Scientist: Which surface of the target, a GCN5-related N-acetyltransferase from Bacillota, does this 87-residue minibinder cover?

The target: MLDKTIPYYHVLMKREEGKTLSKFVLPAQFKFTLFKPGDEKEWAEIETSVAEFNRAVDALVYFQNDYLPYIKELERRCLFIENNEGLKVATLTIWWCYTGVRRDPWIHWVAVRPEYQGLGLGKALVYEGLRRLLEIEGDGNVYLHTQTWSYKAIGIYKKSGFEITQEKGLGGFQNCDYHKAMELLKKYL

The starting binder: MRRDLTTRQLRGLAKAFQSDFAPNMSKSTVFSVLYAFLQHYGIPTEEREEWHEDYENGEEELDEDDVDEDDPEFRALAYRARGFLRA

Folding the sequences together gives this model.
Amino acid sequence: MLDKTIPYYHVLMKREEGKTLSKFVLPAQFKFTLFKPGDEKEWAEIETSVAEFNRAVDALVYFQNDYLPYIKELERRCLFIENNEGLKVATLTIWWCYTGVRRDPWIHWVAVRPEYQGLGLGKALVYEGLRRLLEIEGDGNVYLHTQTWSYKAIGIYKKSGFEITQEKGLGGFQNCDYHKAMELLKKYL
Amino acid sequence: MRRDLTTRQLRGLAKAFQSDFAPNMSKSTVFSVLYAFLQHYGIPTEEREEWHEDYENGEEELDEDDVDEDDPEFRALAYRARGFLRA
């Protein structure tokens, strides 16, 4: 859940290699599934439902530009949670990015439909996503980008082994707001 | 025909990105994110040596209305830049 009543500051989180990951059981009546061609619409609906895009068509255009060229990777990397009626209600993509020549695994586009929040699905999604990420990529550092509006999600990421870092972000960008984010988050974490 | 992003378009993109997606992000961080995004995807721009220094020092004004928000190509570009920042 986003709390937009506080300032927006960017947050980079890193999970160092070698950490253990507790297993987390998915709540009853839900199951994990992987992306299949045609699921673009449901991905777009989930991300739009949490206001990451203004319209589902905007999310589809993003998917077409940035994900569709790698559709075979999505079949093992784009994770959904389905309810017992076959509706996809949450998603997380196991991705990668480059900081110069260094390739890093990234957790990308995490979302849970508002109607399904507060049920432990976000935690289940992150823990299972990490388990699959480590299977695909091997034991190593993992990164994610987030921001102060999602401090509740930051709590989930911390429990799974992520810590906030002052390292350069994706593509080597500088986060000049690191100290402002850390000061603000003292109030909410 | 190839179309490089102009300096005015880059200012507009920076303003739209900050205003629409990251309202408290510092100008230094906005510039750094957009520069990294454009480099990563090989998106051509009009380049001048001093352009990066102006943005890093906060000397460029981000309040100009140089961007047509309804331009589908430009709107798509802004969302791609946001994707750099999403877990």

Colleague: Its second helix and the preceding loop lie against the target loops around Y8 and F173. Its fourth helix and tail meet the target's acidic E52, D58 and D66 and reach strand residues H108 and H145. Every structure and binding effect here is computed, not measured.

Scientist: Is V to L at binder position 33 expected to increase affinity?

Colleague: Yes, an increase is expected, and this becomes the running best. Both side chains rest against target F173 from the second helix. Nearby, binder T29 gains contact with F173 and hydrogen bonds to target D177, so the longer leucine may seat the helix better, although binder R80 and L85 lose some packing.

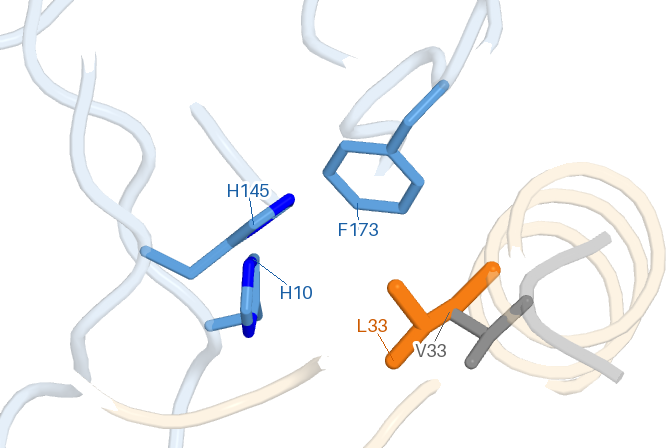
V to L at position 33, with the old side chain gray, the new one orange, and target H10, H145 and F173 blue. In every panel, a dashed line is a polar contact in that particular model; the discussion ignores those that don't recur across predictions.

Scientist: Does A to L at position 78 lose or gain affinity relative to the running best?

Colleague: It gains predicted affinity, and the swap is kept. Neither residue makes steady contact with the target from this fourth-helix position. Binder L33 picks up target H10 while binder P23 leaves target W149, so the benefit is presumably indirect.

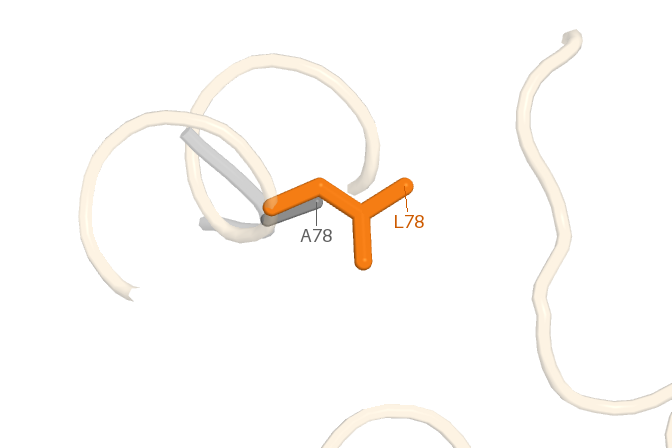
A to L at position 78, with no target residue close enough to draw.

Scientist: Is Y to R at position 41 an upgrade?

Colleague: No, a large predicted downgrade. This second-helix tyrosine hydrogen-bonds to target D66, and arginine makes a salt bridge instead. The charge pairing apparently cannot offset losses elsewhere, including binder H40's hydrogen bond to the backbone of target Y98.

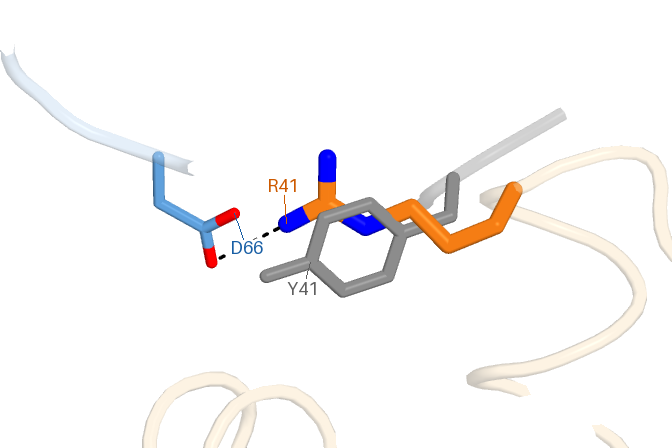
Y to R at position 41, beside target D66.

Scientist: Is H to N at position 40 worth pursuing?

Colleague: No, it is predicted to bind far worse. Asparagine preserves histidine's contact with target C97 and its bond to Y98. However, binder Y41 loses its bond to target D66, and binder L33 leaves target H10, suggesting that the ring helps position the second helix.

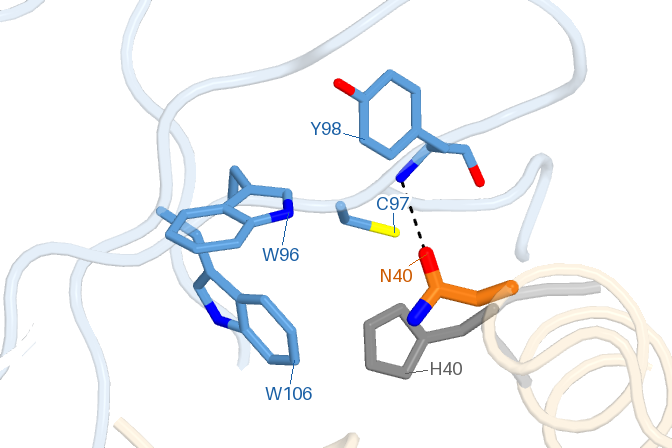
H to N at position 40, with target W96, C97, Y98 and W106.

Scientist: Any binding penalty from combining F to I at position 21, S to T at 32, R to Y at 86 and A to Y at 87?

Colleague: Yes, a large predicted penalty, and the binder cannot be placed reliably. In the running best, R86 forms salt bridges with target E47 and E52, while A87 bonds backbone to backbone with target W109, V110 and H145. Bulky, neutral tyrosines could disrupt that, but this round isolates no swap.

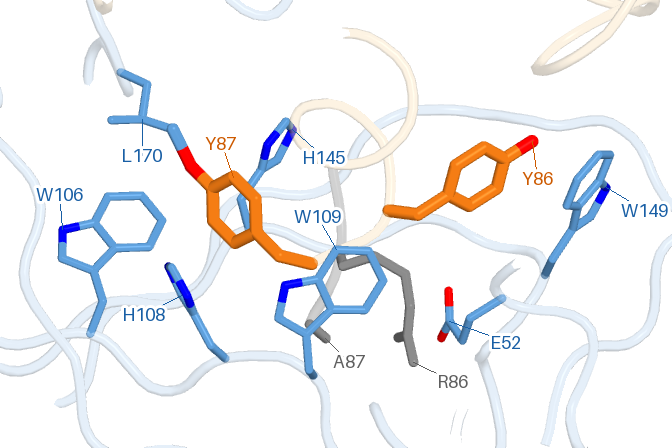
A to Y at position 87 and R to Y at 86, with target residues including E52, W109 and H145.

Scientist: Is Q to V at position 39 a gain-of-affinity swap?

Colleague: No, it sharply reduces modelled affinity. Both residues touch target T99 and G171, so the local contacts don't explain it. Valine suits helices poorly and may unsettle the second helix, where T29 loses its bond to the backbone of target D177.

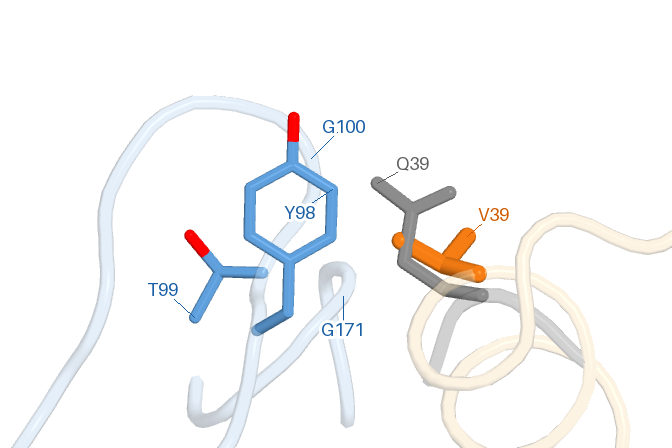
Q to V at position 39, near target Y98, T99, G100 and G171.

Scientist: Should R to G at position 80 increase affinity?

Colleague: No, a large decrease is expected. Arginine reaches from the fourth helix to form a salt bridge with target D66, whereas glycine only grazes target Y62 and D66. Losing the charge pair and loosening the helix probably both matter.

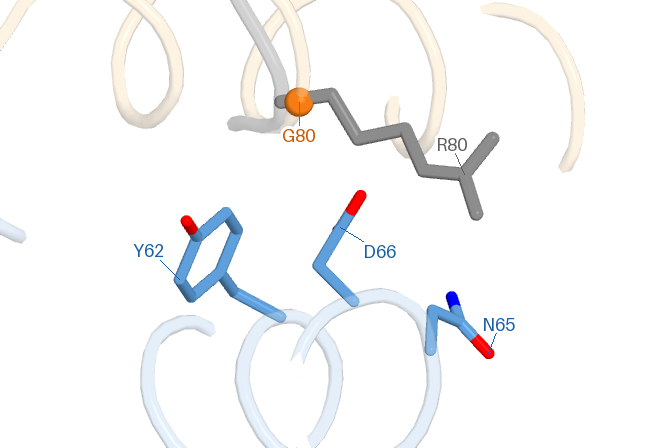
R to G at position 80, with target Y62, N65 and D66.

Scientist: Is affinity lost or gained with T to V at position 29, F to I at 84, L to E at 85 and A to V at 87?

Colleague: Much is predicted to be lost, and no dependable bound arrangement emerges. Valine lacks the hydroxyl that T29 offers target D177, isoleucine removes the ring lying against target C97 and W106, and glutamate puts charge where leucine meets target H10. Any of the swaps could contribute.

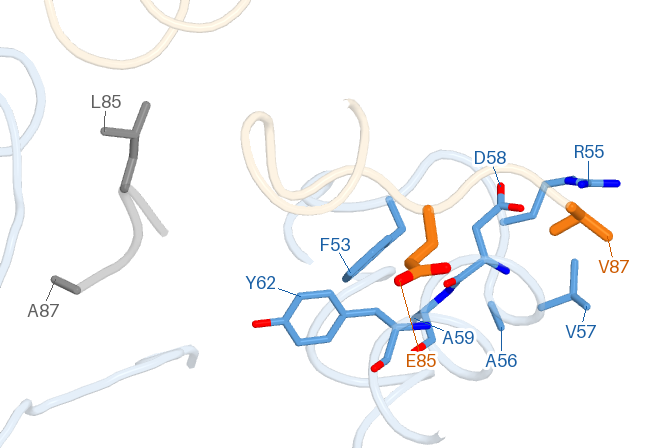
A to V at position 87 and L to E at 85, with the variant laid onto the earlier design's pose and target residues including F53, D58 and Y62.

Scientist: Is R to I at position 82 an upgrade?

Colleague: No, a predicted downgrade. This fourth-helix arginine hydrogen-bonds to the backbone of target E52. Isoleucine's side chain cannot, and merely brushes target W109, so a long polar residue seems better suited here.

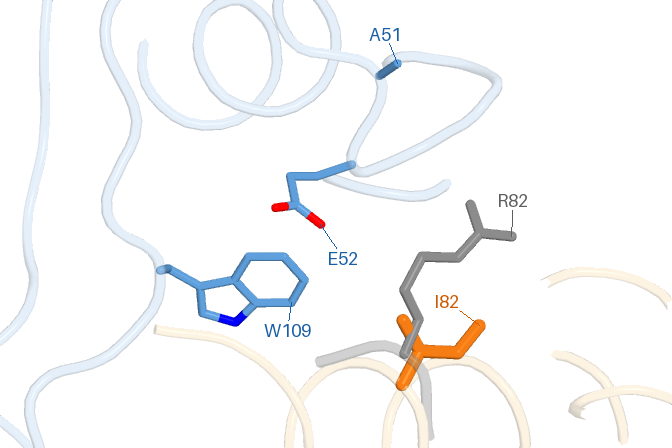
R to I at position 82, near target A51, E52 and W109.

Scientist: Is a variant with P to V at position 23, N to Y at 24, Y to L at 35 and H to W at 40 worth pursuing?

Colleague: No, its computed binding is far worse. Position 23 loses target Y8, and position 35 its faint touch on target G171. The new aromatics still touch the target, but the hydrogen bonds from N24 and H40 to the backbones of target Y8 and Y98 disappear. Those losses may matter, though the swaps' effects can't be separated.

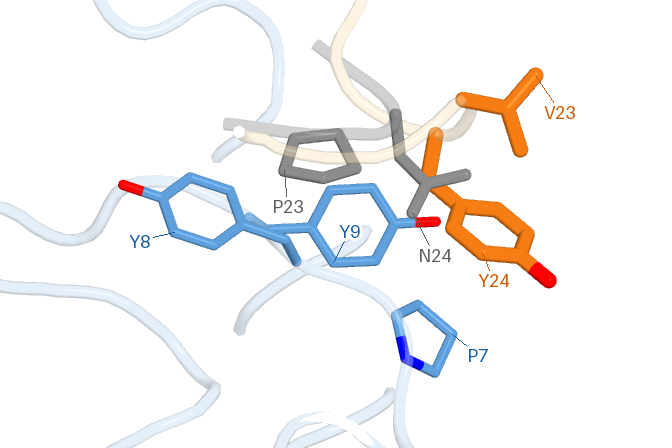
N to Y at position 24 and P to V at 23, beside target P7, Y8 and Y9.

Scientist: Any penalty from Y to V at position 79?

Colleague: Yes, a penalty is predicted. Tyrosine lies against target F53 and D58 from the fourth helix. Valine keeps D58 but trades F53 for target V61 and Y62, which seems a poor replacement for contact between aromatic rings.

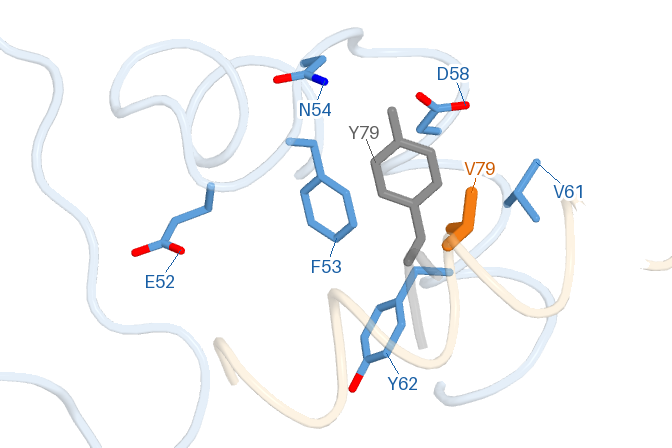
Y to V at position 79, with target residues including F53, D58, V61 and Y62.

Scientist: Do S to F at position 28, A to Q at 36, H to E at 40 and G to L at 83 bring a gain of affinity?

Colleague: No, predicted affinity falls steeply, and the binder's placement is uncertain. Small S28, A36 and G83 sit against target C176, F173 and H108 respectively, so larger residues may not fit. Glutamate may also disturb H40's contacts, leaving the cause unresolved.

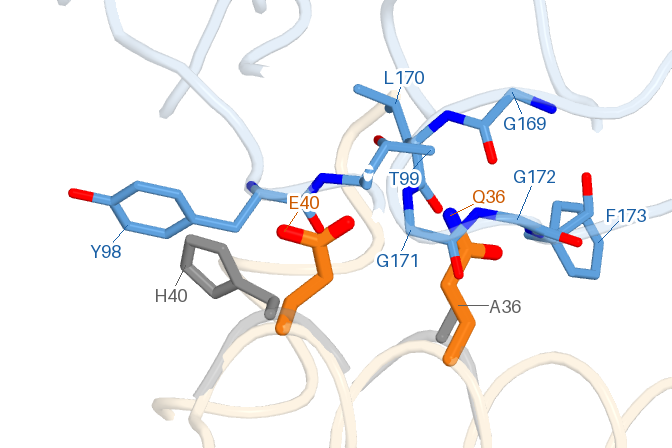
H to E at position 40 and A to Q at 36, with the variant laid onto the earlier design's pose and target residues including Y98, G171 and F173.

Scientist: Is A to P at position 22 expected to raise affinity?

Colleague: No, a large drop is expected. Proline keeps alanine's contact with target Y8 and adds target W149, but binder P23 and N24 stop packing against Y8. Its rigid backbone may reshape the binder's loop.

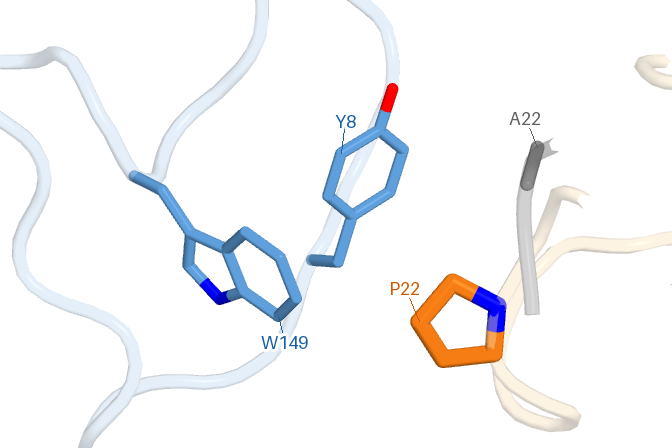
A to P at position 22, with the old binder laid onto the new pose beside target Y8 and W149.

Scientist: Does L to H at position 33 lose or gain affinity?

Colleague: It loses a great deal in the prediction. Histidine still touches target H10 and F173, but binder N24 lets go of target Y8 and Y9. Since leucine also beats valine, this spot seems to favor a side chain both nonpolar and long enough.

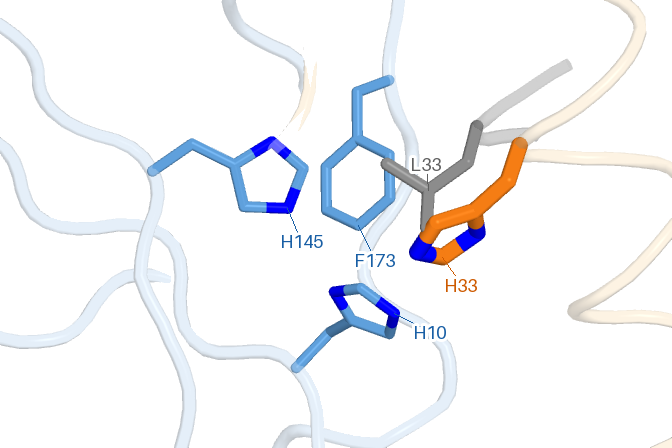
L to H at position 33, with target H10, H145 and F173.

Scientist: Is the round with S to D at position 19, Q to R at 39, E to D at 59 and A to L at 76 an upgrade?

Colleague: Yes, a predicted upgrade, and it becomes the running best. Arginine trades glutamine's packing against target T99 and G171 for a hydrogen bond to G171's backbone, which valine's side chain could not offer. Leucine adds contact from the fourth helix to target N65, while positions 19 and 59 have no lasting target contact before or after. R39 and L76 are plausible contributors, but neither is tried alone.

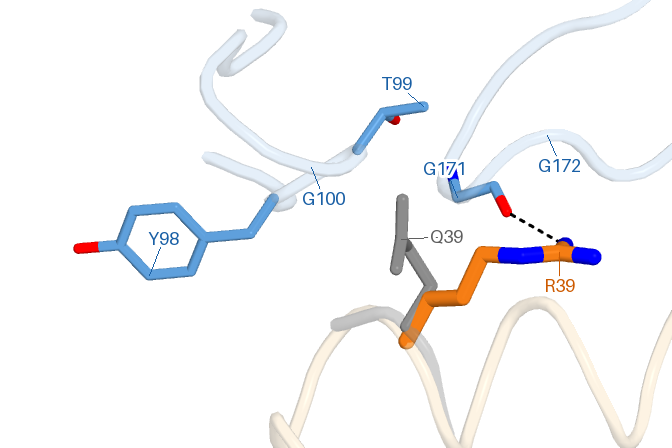
Q to R at position 39, with target residues including T99, G171 and G172.

Scientist: Is it worth pursuing M to G at position 25, S to I at 28, T to V at 29 and R to Q at 80?

Colleague: No, that variant is predicted to bind far worse. Position 25 loses target Y9, H10 and D177, position 28 loses target C176, and the hydrogen bonds from binder S26 and T29 to D177 vanish. The salt bridge to target D66 goes too. With separate patches coming loose, no single swap takes the blame.

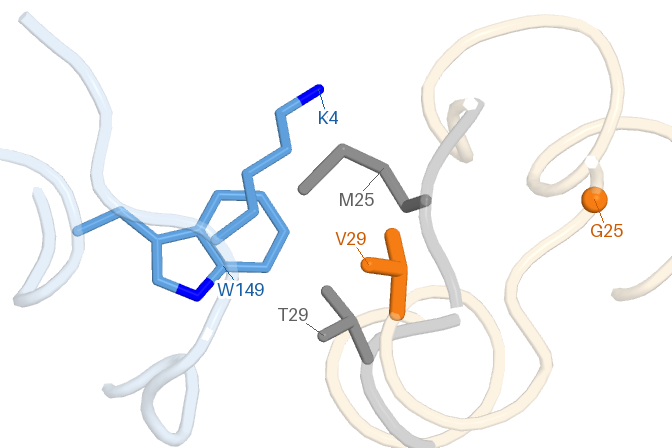
T to V at position 29 and M to G at 25, with the old binder laid onto the new pose near target K4 and W149.

Scientist: Which design is best overall?

Colleague: The one carrying L33, L78, D19, R39, D59 and L76. It is predicted to bind far better than the start, with a confidently modelled interface.

Its sequence: MRRDLTTRQLRGLAKAFQDDFAPNMSKSTVFSLLYAFLRHYGIPTEEREEWHEDYENGDEELDEDDVDEDDPEFRLLLYRARGFLRA

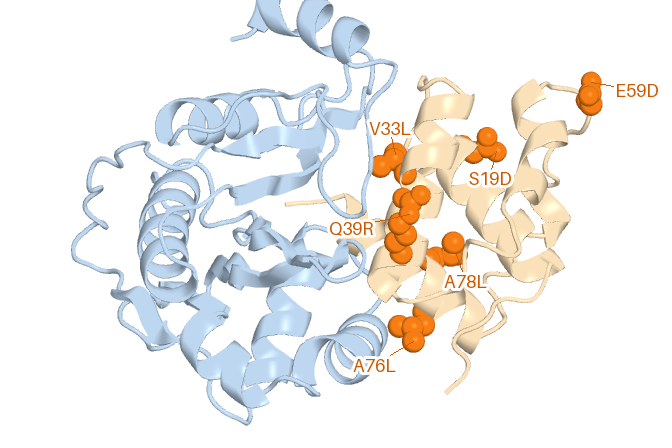
The whole final complex, with the target pale blue, the binder pale orange and side chains that differ from the start as orange spheres.

Scientist: What does this target want from a binder?

Colleague: The predictions favor leucine at 33 against target H10 and F173, flanked by hydrogen-bonding residues: N24 for target Y8, S26 and T29 for target D177, H40 for target Y98, and perhaps R39 for target G171. On the acidic side, they favor arginine at 80, 82 and probably 86, with tyrosines at 41 and 79 meeting target D66 and F53. Small residues at 28, 36, 83 and 87 look prudent, though that evidence comes only from combined swaps. The predictions discourage proline at 22, histidine at 33, valine at 39, asparagine at 40 and arginine at 41, each of which keeps its local partners while contacts elsewhere are lost.